The target is a bacterial phosphoribosyl-AMP cyclohydrolase: MTHDEIDLERLVKFNSDGLVPAIVQDSTNNEVLMMAWMNLESLRLTLSSGRTWFYSRSRQELWAKGDTSGAIQEVMSLLYDCDGDTLLIKVIQRGSGACHTGNYSCFYRDLIADSKMAS

The starting binder is a nanobody: EVQLLESGGGLVQAGDSLRLSCAASGRPLSNYSMGWFRQAPGKEREFVAAISRLLGTTYYADSVKGRFTISRDNAKNTVYLQMNSLKPEDTAIYYCAASIAYLLDDPDDESIYNYWGQGTQVTVSS

The predicted pose of the binder on its target:
Amino acid sequence: MTHDEIDLERLVKFNSDGLVPAIVQDSTNNEVLMMAWMNLESLRLTLSSGRTWFYSRSRQELWAKGDTSGAIQEVMSLLYDCDGDTLLIKVIQRGSGACHTGNYSCFYRDLIADSKMAS
Amino acid sequence: EVQLLESGGGLVQAGDSLRLSCAASGRPLSNYSMGWFRQAPGKEREFVAAISRLLGTTYYADSVKGRFTISRDNAKNTVYLQMNSLKPEDTAIYYCAASIAYLLDDPDDESIYNYWGQGTQVTVSS
């Protein structure tokens, strides 16, 4: 069988560590869900599986979002910015949400309010 | 969720042609890679043809190459399977399937297809 081939490196500018940041957005309500890093392999896995794959810098490994929790992110569109160094991935978020803390979005903590309480 | 409905099956003689249609509802077909599978009585379901979401690359099982053509019409939200020079061994229930994958690394792997139709019967008499 013949496989699809695409030359992503002509369009996407990976940084010196071979990574590109990816913003993940809910395709139905435009809520920003999370940000994570991708290398070329995780981007290709994202395309071939239709669900988000990322690269963990701390664990130095690929990971498929939602494999354990069922919080799979199905890719509806995949955009890149004008400089080609940031991705926007619009998804249908399955399961309870994008954040390991249980929140639908990882962006739920208020930096200013929390900094006042900490001081 | 996308719902898939096959049509166009029937009884034909060897050498005839048929066109199967798979109409999608609920979601645009442009969001999916599409495949056709078939299952003959007493056999496992097998791959027939696929068309990728990203590039529209077409894939065919060896047994149908040169006789079958997969195509899509996004405006009608429909994928087609044109079946020419039909043989008795083409007798099967034909299933339409949709995958969220942009690329089809293994178009014959049923596990990559997320949504399936109920099938349409094709019977080819000798």

The site spans the target's N-terminal segment, a helix end at Leu47 to Ser49, the adjoining Gly50, and a strand at Glu74 to Met76. The binder meets it mainly through CDR3 and CDR2. Numbering is sequential along each chain, and residues belong to the binder unless marked as the target's. All structures and outcomes here are computed predictions, not measurements. Each trial edits the template, the best design so far.

Trial 1 makes Leu103Ala in CDR3. The leucine lies against target Asp4, Leu47 and Ser48 and shares a backbone hydrogen bond with that Leu47. Predicted binding is far weaker. The variant has no reliable placement, which suggests that a methyl group is too small to replace the leucine's packing.

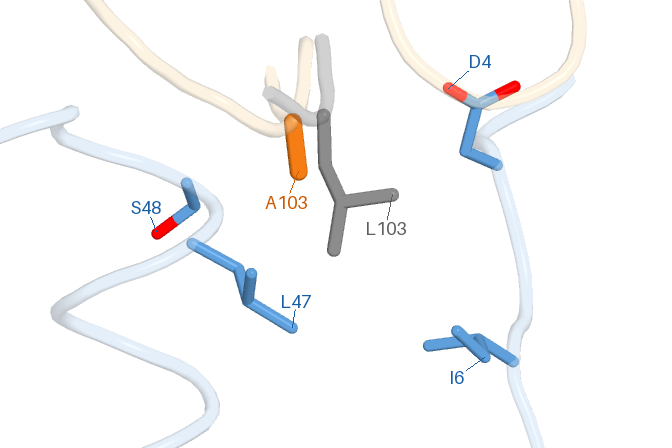
Leu103Ala laid onto the template's pose, with the old side chain gray, the new one orange, and target Asp4, Ile6, Leu47 and Ser48 blue. Only one of the repeated predictions is pictured each time, with dashes for its possible hydrogen bonds; the text follows the consensus of the predictions, so the two can differ.

Trial 2 combines Leu29Val, Leu54Glu and Leu104Phe. Leu29 has no steady contact, Leu54 grazes target Ile6, and Leu104 grazes target His3 and Asp4. Computed binding goes up, and this becomes the template. The Phe104 backbone hydrogen-bonds to target Asp4, while Val29 and Glu54 make no lasting contact. Leu103 gains target Ile6, though Ala101 loses its helix contacts. CDR3 may have settled differently, but no single edit can take the credit.

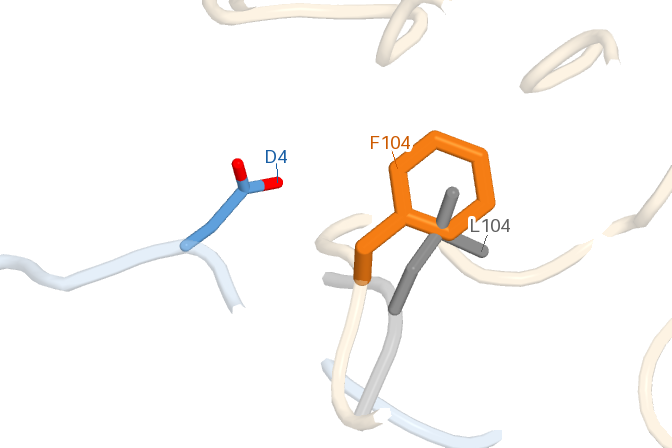
Leu104Phe beside target Asp4.

Trial 3 makes Ile100Arg, Tyr102Phe and Leu103Glu. Ile100 rests on target Gly50 and Glu74, Tyr102 on target Leu47, Val75 and Ser77, and Leu103 on target Asp4, Ile6 and Leu47. Predicted affinity is much lower, and no dependable pose emerges. Burying a carboxylate at 103 is a plausible cost, although the other edits may contribute.

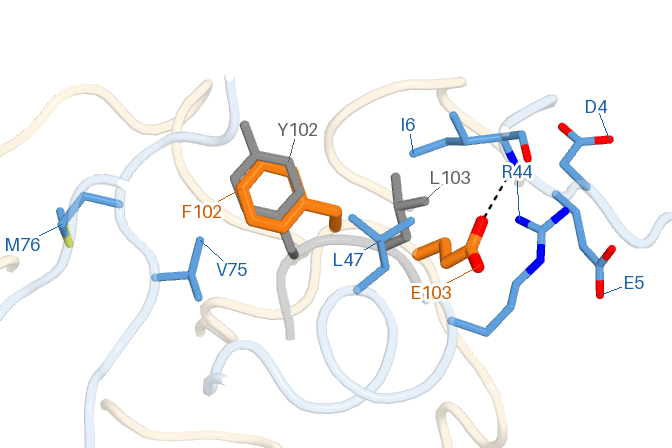
Tyr102Phe and Leu103Glu near target Asp4, Ile6, Leu47 and Val75.

Trial 4 joins Thr57Ser, Tyr102Phe and Phe104Leu. Thr57 brushes target Asp4, the Phe104 backbone bonds to that aspartate, and Tyr102 contacts target Leu47, Val75 and Ser77. Predicted binding is about the same, so the template stays. Ser57 gains a hydrogen bond to target Asp4 as position 104 loses its own, and Phe102 keeps target Leu47 and Val75. Gains and losses may cancel.

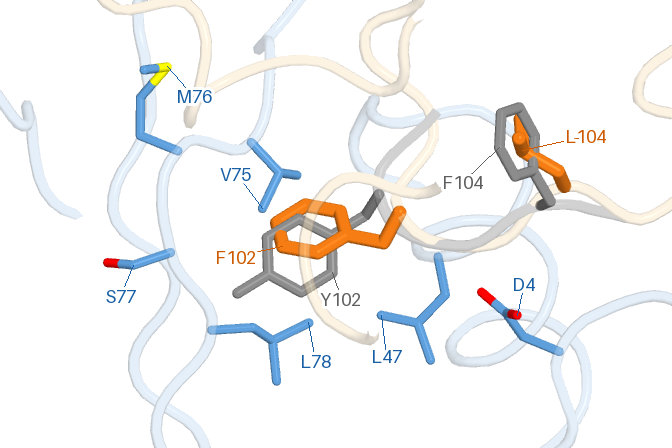
Tyr102Phe and Phe104Leu with target Asp4, Leu47, Val75 and Ser77.

Trial 5 pairs Tyr59Pro with Asp105Ser. Tyr59, in CDR2, lies along target Met1 to His3 and hydrogen-bonds to target His3 and Asp4, while Asp105 leans on target Ser48. The pair is predicted to destabilize the complex. Pro59 retains only target Met1, and Ser105 makes only glancing contact. Proline has neither a hydroxyl nor a backbone NH to donate, so lost hydrogen bonds are one likely cause.

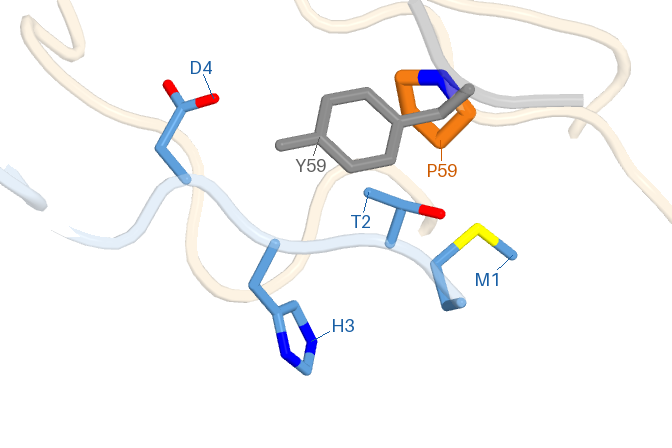
Tyr59Pro beside target Met1, Thr2, His3 and Asp4.

Trial 6 makes Ser52Ala and Leu103Phe. Ser52 just reaches target Asp4, and Leu103 sits among target Asp4, Ile6 and Leu47. Computed binding drops sharply, leaving the binder's position uncertain. Phenylalanine is hydrophobic too, but its flat ring may fit poorly where a branched chain sat. The effect of Ser52Ala cannot be separated.

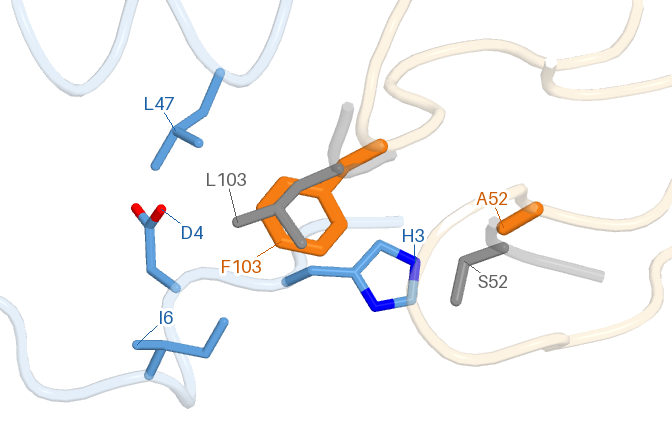
Leu103Phe and Ser52Ala with target His3, Asp4, Ile6 and Leu47.

Trial 7 makes Tyr102Val and Leu103Asn. Both old residues grip target Leu47 through packing and backbone hydrogen bonds. Predicted binding is much weaker. No convincing arrangement is found, perhaps because valine lacks the ring's reach and asparagine brings a polar amide to a nonpolar patch.

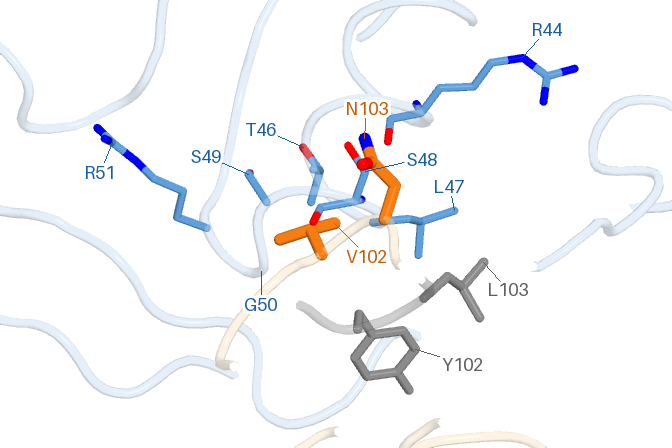
Tyr102Val and Leu103Asn laid onto the template's pose, near target Leu47, Ser48, Ser49 and Gly50.

Trial 8 couples Arg53His with Pro107Ala. Arg53, in CDR2, hydrogen-bonds to the backbone of target Val75 and Met76, and Pro107, in CDR3, touches target Thr2. Predicted affinity is far lower, with no settled pose. Histidine may be too short to reach the strand, and removing proline may loosen CDR3.

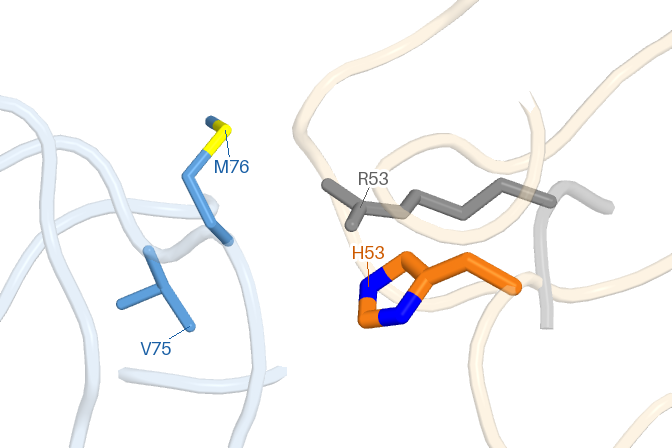
Arg53His beside target Val75 and Met76.

Trial 9 tests Tyr102Phe alone. The tyrosine contacts target Leu47, Val75 and Ser77. Computed binding goes down. Phe102 keeps the first two partners but loses the serine, and Arg53 loses its bond to target Val75. In this template the hydroxyl may help seat the binder against the strand.

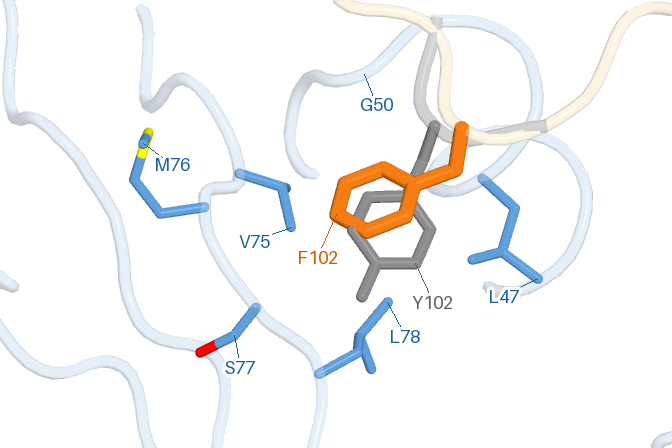
Tyr102Phe with target Leu47, Val75, Met76 and Ser77.

Trial 10 brings Tyr32Phe and Ser52Thr. Tyr32, in CDR1, has no steady contact, and Ser52 skims target Asp4. The edits are predicted to stabilize the complex and are carried forward. Neither new residue holds the target, so the effect is probably indirect. Arg27 gains a salt bridge to target Glu74, Ala101 meets target Ser48, and Tyr102 bonds to the backbone of target Met76, while Arg53 releases the strand.

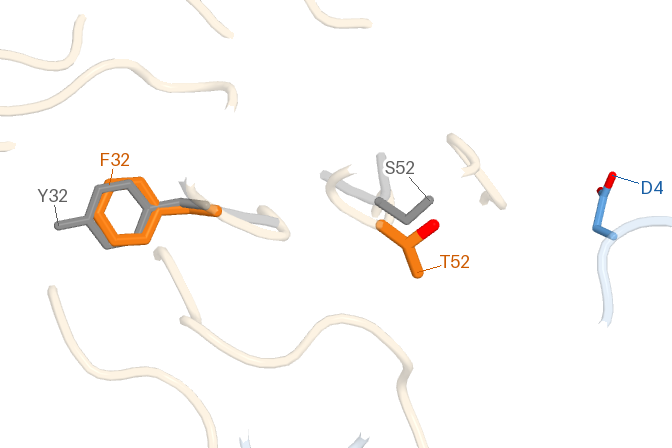
Ser52Thr and Tyr32Phe, shown with target Asp4.

Trial 11 makes Ile100Gln and Tyr102Ser. Ile100 covers target Gly50 and Glu74, while Tyr102 bridges target Leu47 and Val75 and bonds to target Met76. Predicted binding is far weaker, and the binder cannot be placed reliably. Both replacements are polar and serine is small, so nonpolar packing between helix and strand is probably lost.

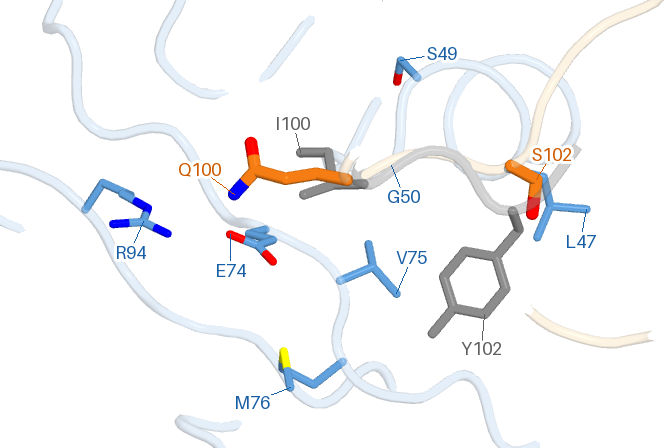
Tyr102Ser and Ile100Gln laid onto the template's pose, near target Leu47, Gly50, Glu74 and Val75.

Trial 12 pairs Ala101Gln with Tyr102Met. Ala101 sits against target Ser48 and Ser49, and Tyr102 against target Leu47 and Val75. Computed binding falls steeply, without a trustworthy pose. Glutamine may crowd the helix end, or flexible methionine may substitute poorly for a rigid ring.

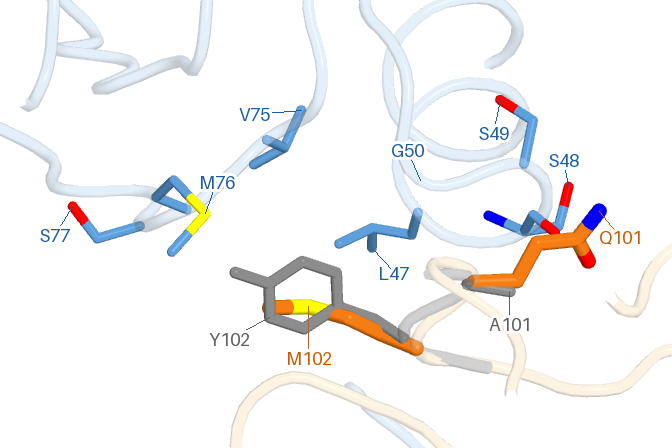
Tyr102Met and Ala101Gln laid onto the template's pose, near target Leu47, Ser48, Ser49 and Val75.

Trial 13 makes Arg27Met and Leu55Phe. Arg27, in CDR1, forms a salt bridge with target Glu74 but lies near the like charge of target Arg94. Leu55, in CDR2, touches target Ile6. Predicted affinity is much lower. Met27 only brushes target Ile92, whereas Phe55 keeps the leucine's partner. The lost salt bridge is the likelier cause, though added bulk at 55 could also matter.

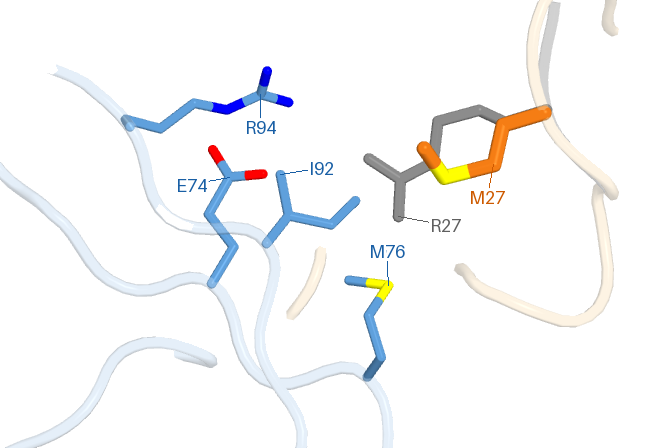
Arg27Met with target Glu74, Met76, Ile92 and Arg94.

Trial 14 combines Ala101His and Leu103Asp. The alanine contacts target Ser48 and Ser49, and the leucine target Ile6 and Leu47. Together the edits are predicted to destabilize the complex greatly. No clear binding mode remains, plausibly because one adds bulk at a close contact and the other puts charge against hydrophobic side chains.

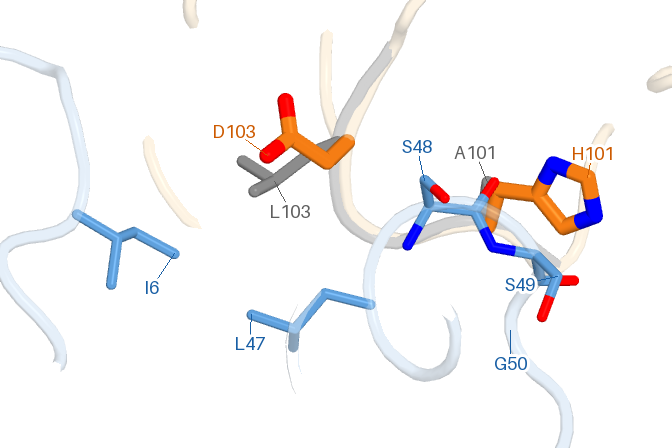
Ala101His and Leu103Asp laid onto the template's pose, near target Ile6, Leu47, Ser48 and Ser49.

Trial 15 applies Tyr102Phe to the current template, where the tyrosine lies on target Leu47 and Val75 and bonds to the backbone of target Met76. Predicted binding is stronger, and the edit is kept. Phe102 preserves the packing and the backbone bond to target Leu47, giving up the bond to target Met76. The contacts do not explain the reversal from trial 9. Perhaps, with Arg53 already off the strand, the hydroxyl no longer repays the cost of shedding water.

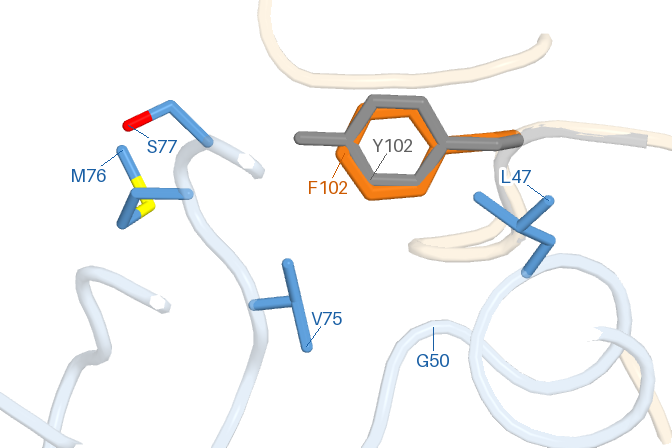
Tyr102Phe among target Leu47, Gly50, Val75 and Met76.

Trial 16 makes Ala101His and Tyr115Asp. Ala101 rests on target Ser48 and Ser49, while Tyr115, at the end of CDR3, has no lasting contact. Computed binding goes far down, and the pose is unresolved. Crowding at 101 would fit trials 12 and 14, although Asp115 could also disturb the loop.

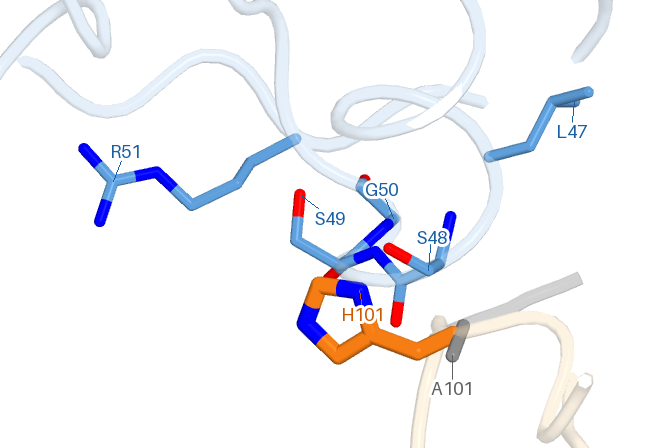
Ala101His laid onto the template's pose, beside target Leu47 to Arg51.

Trial 17 makes Thr57Ile in CDR2, where the threonine has no steady target contact. Predicted affinity is essentially unchanged, and the template stays. Ile57 reaches target Glu5 and Tyr59 gains target Thr2, but these contacts appear to add little.

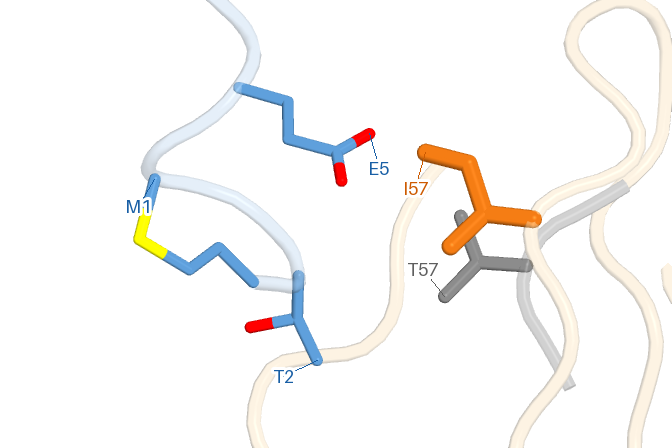
Thr57Ile near target Met1, Thr2 and Glu5.

The best design overall comes from trial 15: EVQLLESGGGLVQAGDSLRLSCAASGRPVSNFSMGWFRQAPGKEREFVAAITRELGTTYYADSVKGRFTISRDNAKNTVYLQMNSLKPEDTAIYYCAASIAFLFDDPDDESIYNYWGQGTQVTVSS

It carries Leu29Val, Tyr32Phe, Ser52Thr, Leu54Glu, Tyr102Phe and Leu104Phe. Its predicted binding is far stronger than the starting design's, and its interface is modelled with moderate confidence.

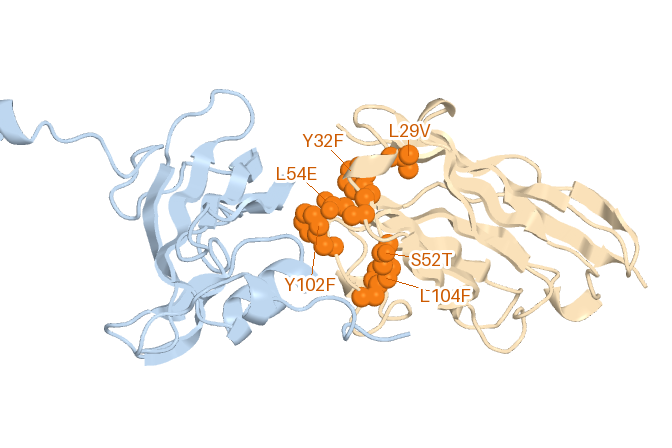
The whole final complex, with the target pale blue, the binder pale orange, and side chains that differ from the start as orange spheres.

For this target, the predictions favor an interface carried by binder positions 100 to 103, with backbone hydrogen bonds from 102 and 103 to target Leu47. They favor leucine at 103 against target Ile6 and Leu47, and an aromatic ring at 102 across target Leu47 and Val75, with the value of a hydroxyl depending on the surrounding design. On the less direct evidence of combined edits, they favor nonpolar Ile100, small Ala101 against the helix end, and positive Arg27 facing target Glu74. Leu55 on target Ile6 and Asp105 bonded to target Ser48 complete the interface. The changes to avoid are shrinking 103 and, as far as combined edits show, making it polar, charged or aromatic, removing the ring at 102, enlarging 101, or placing proline at 59.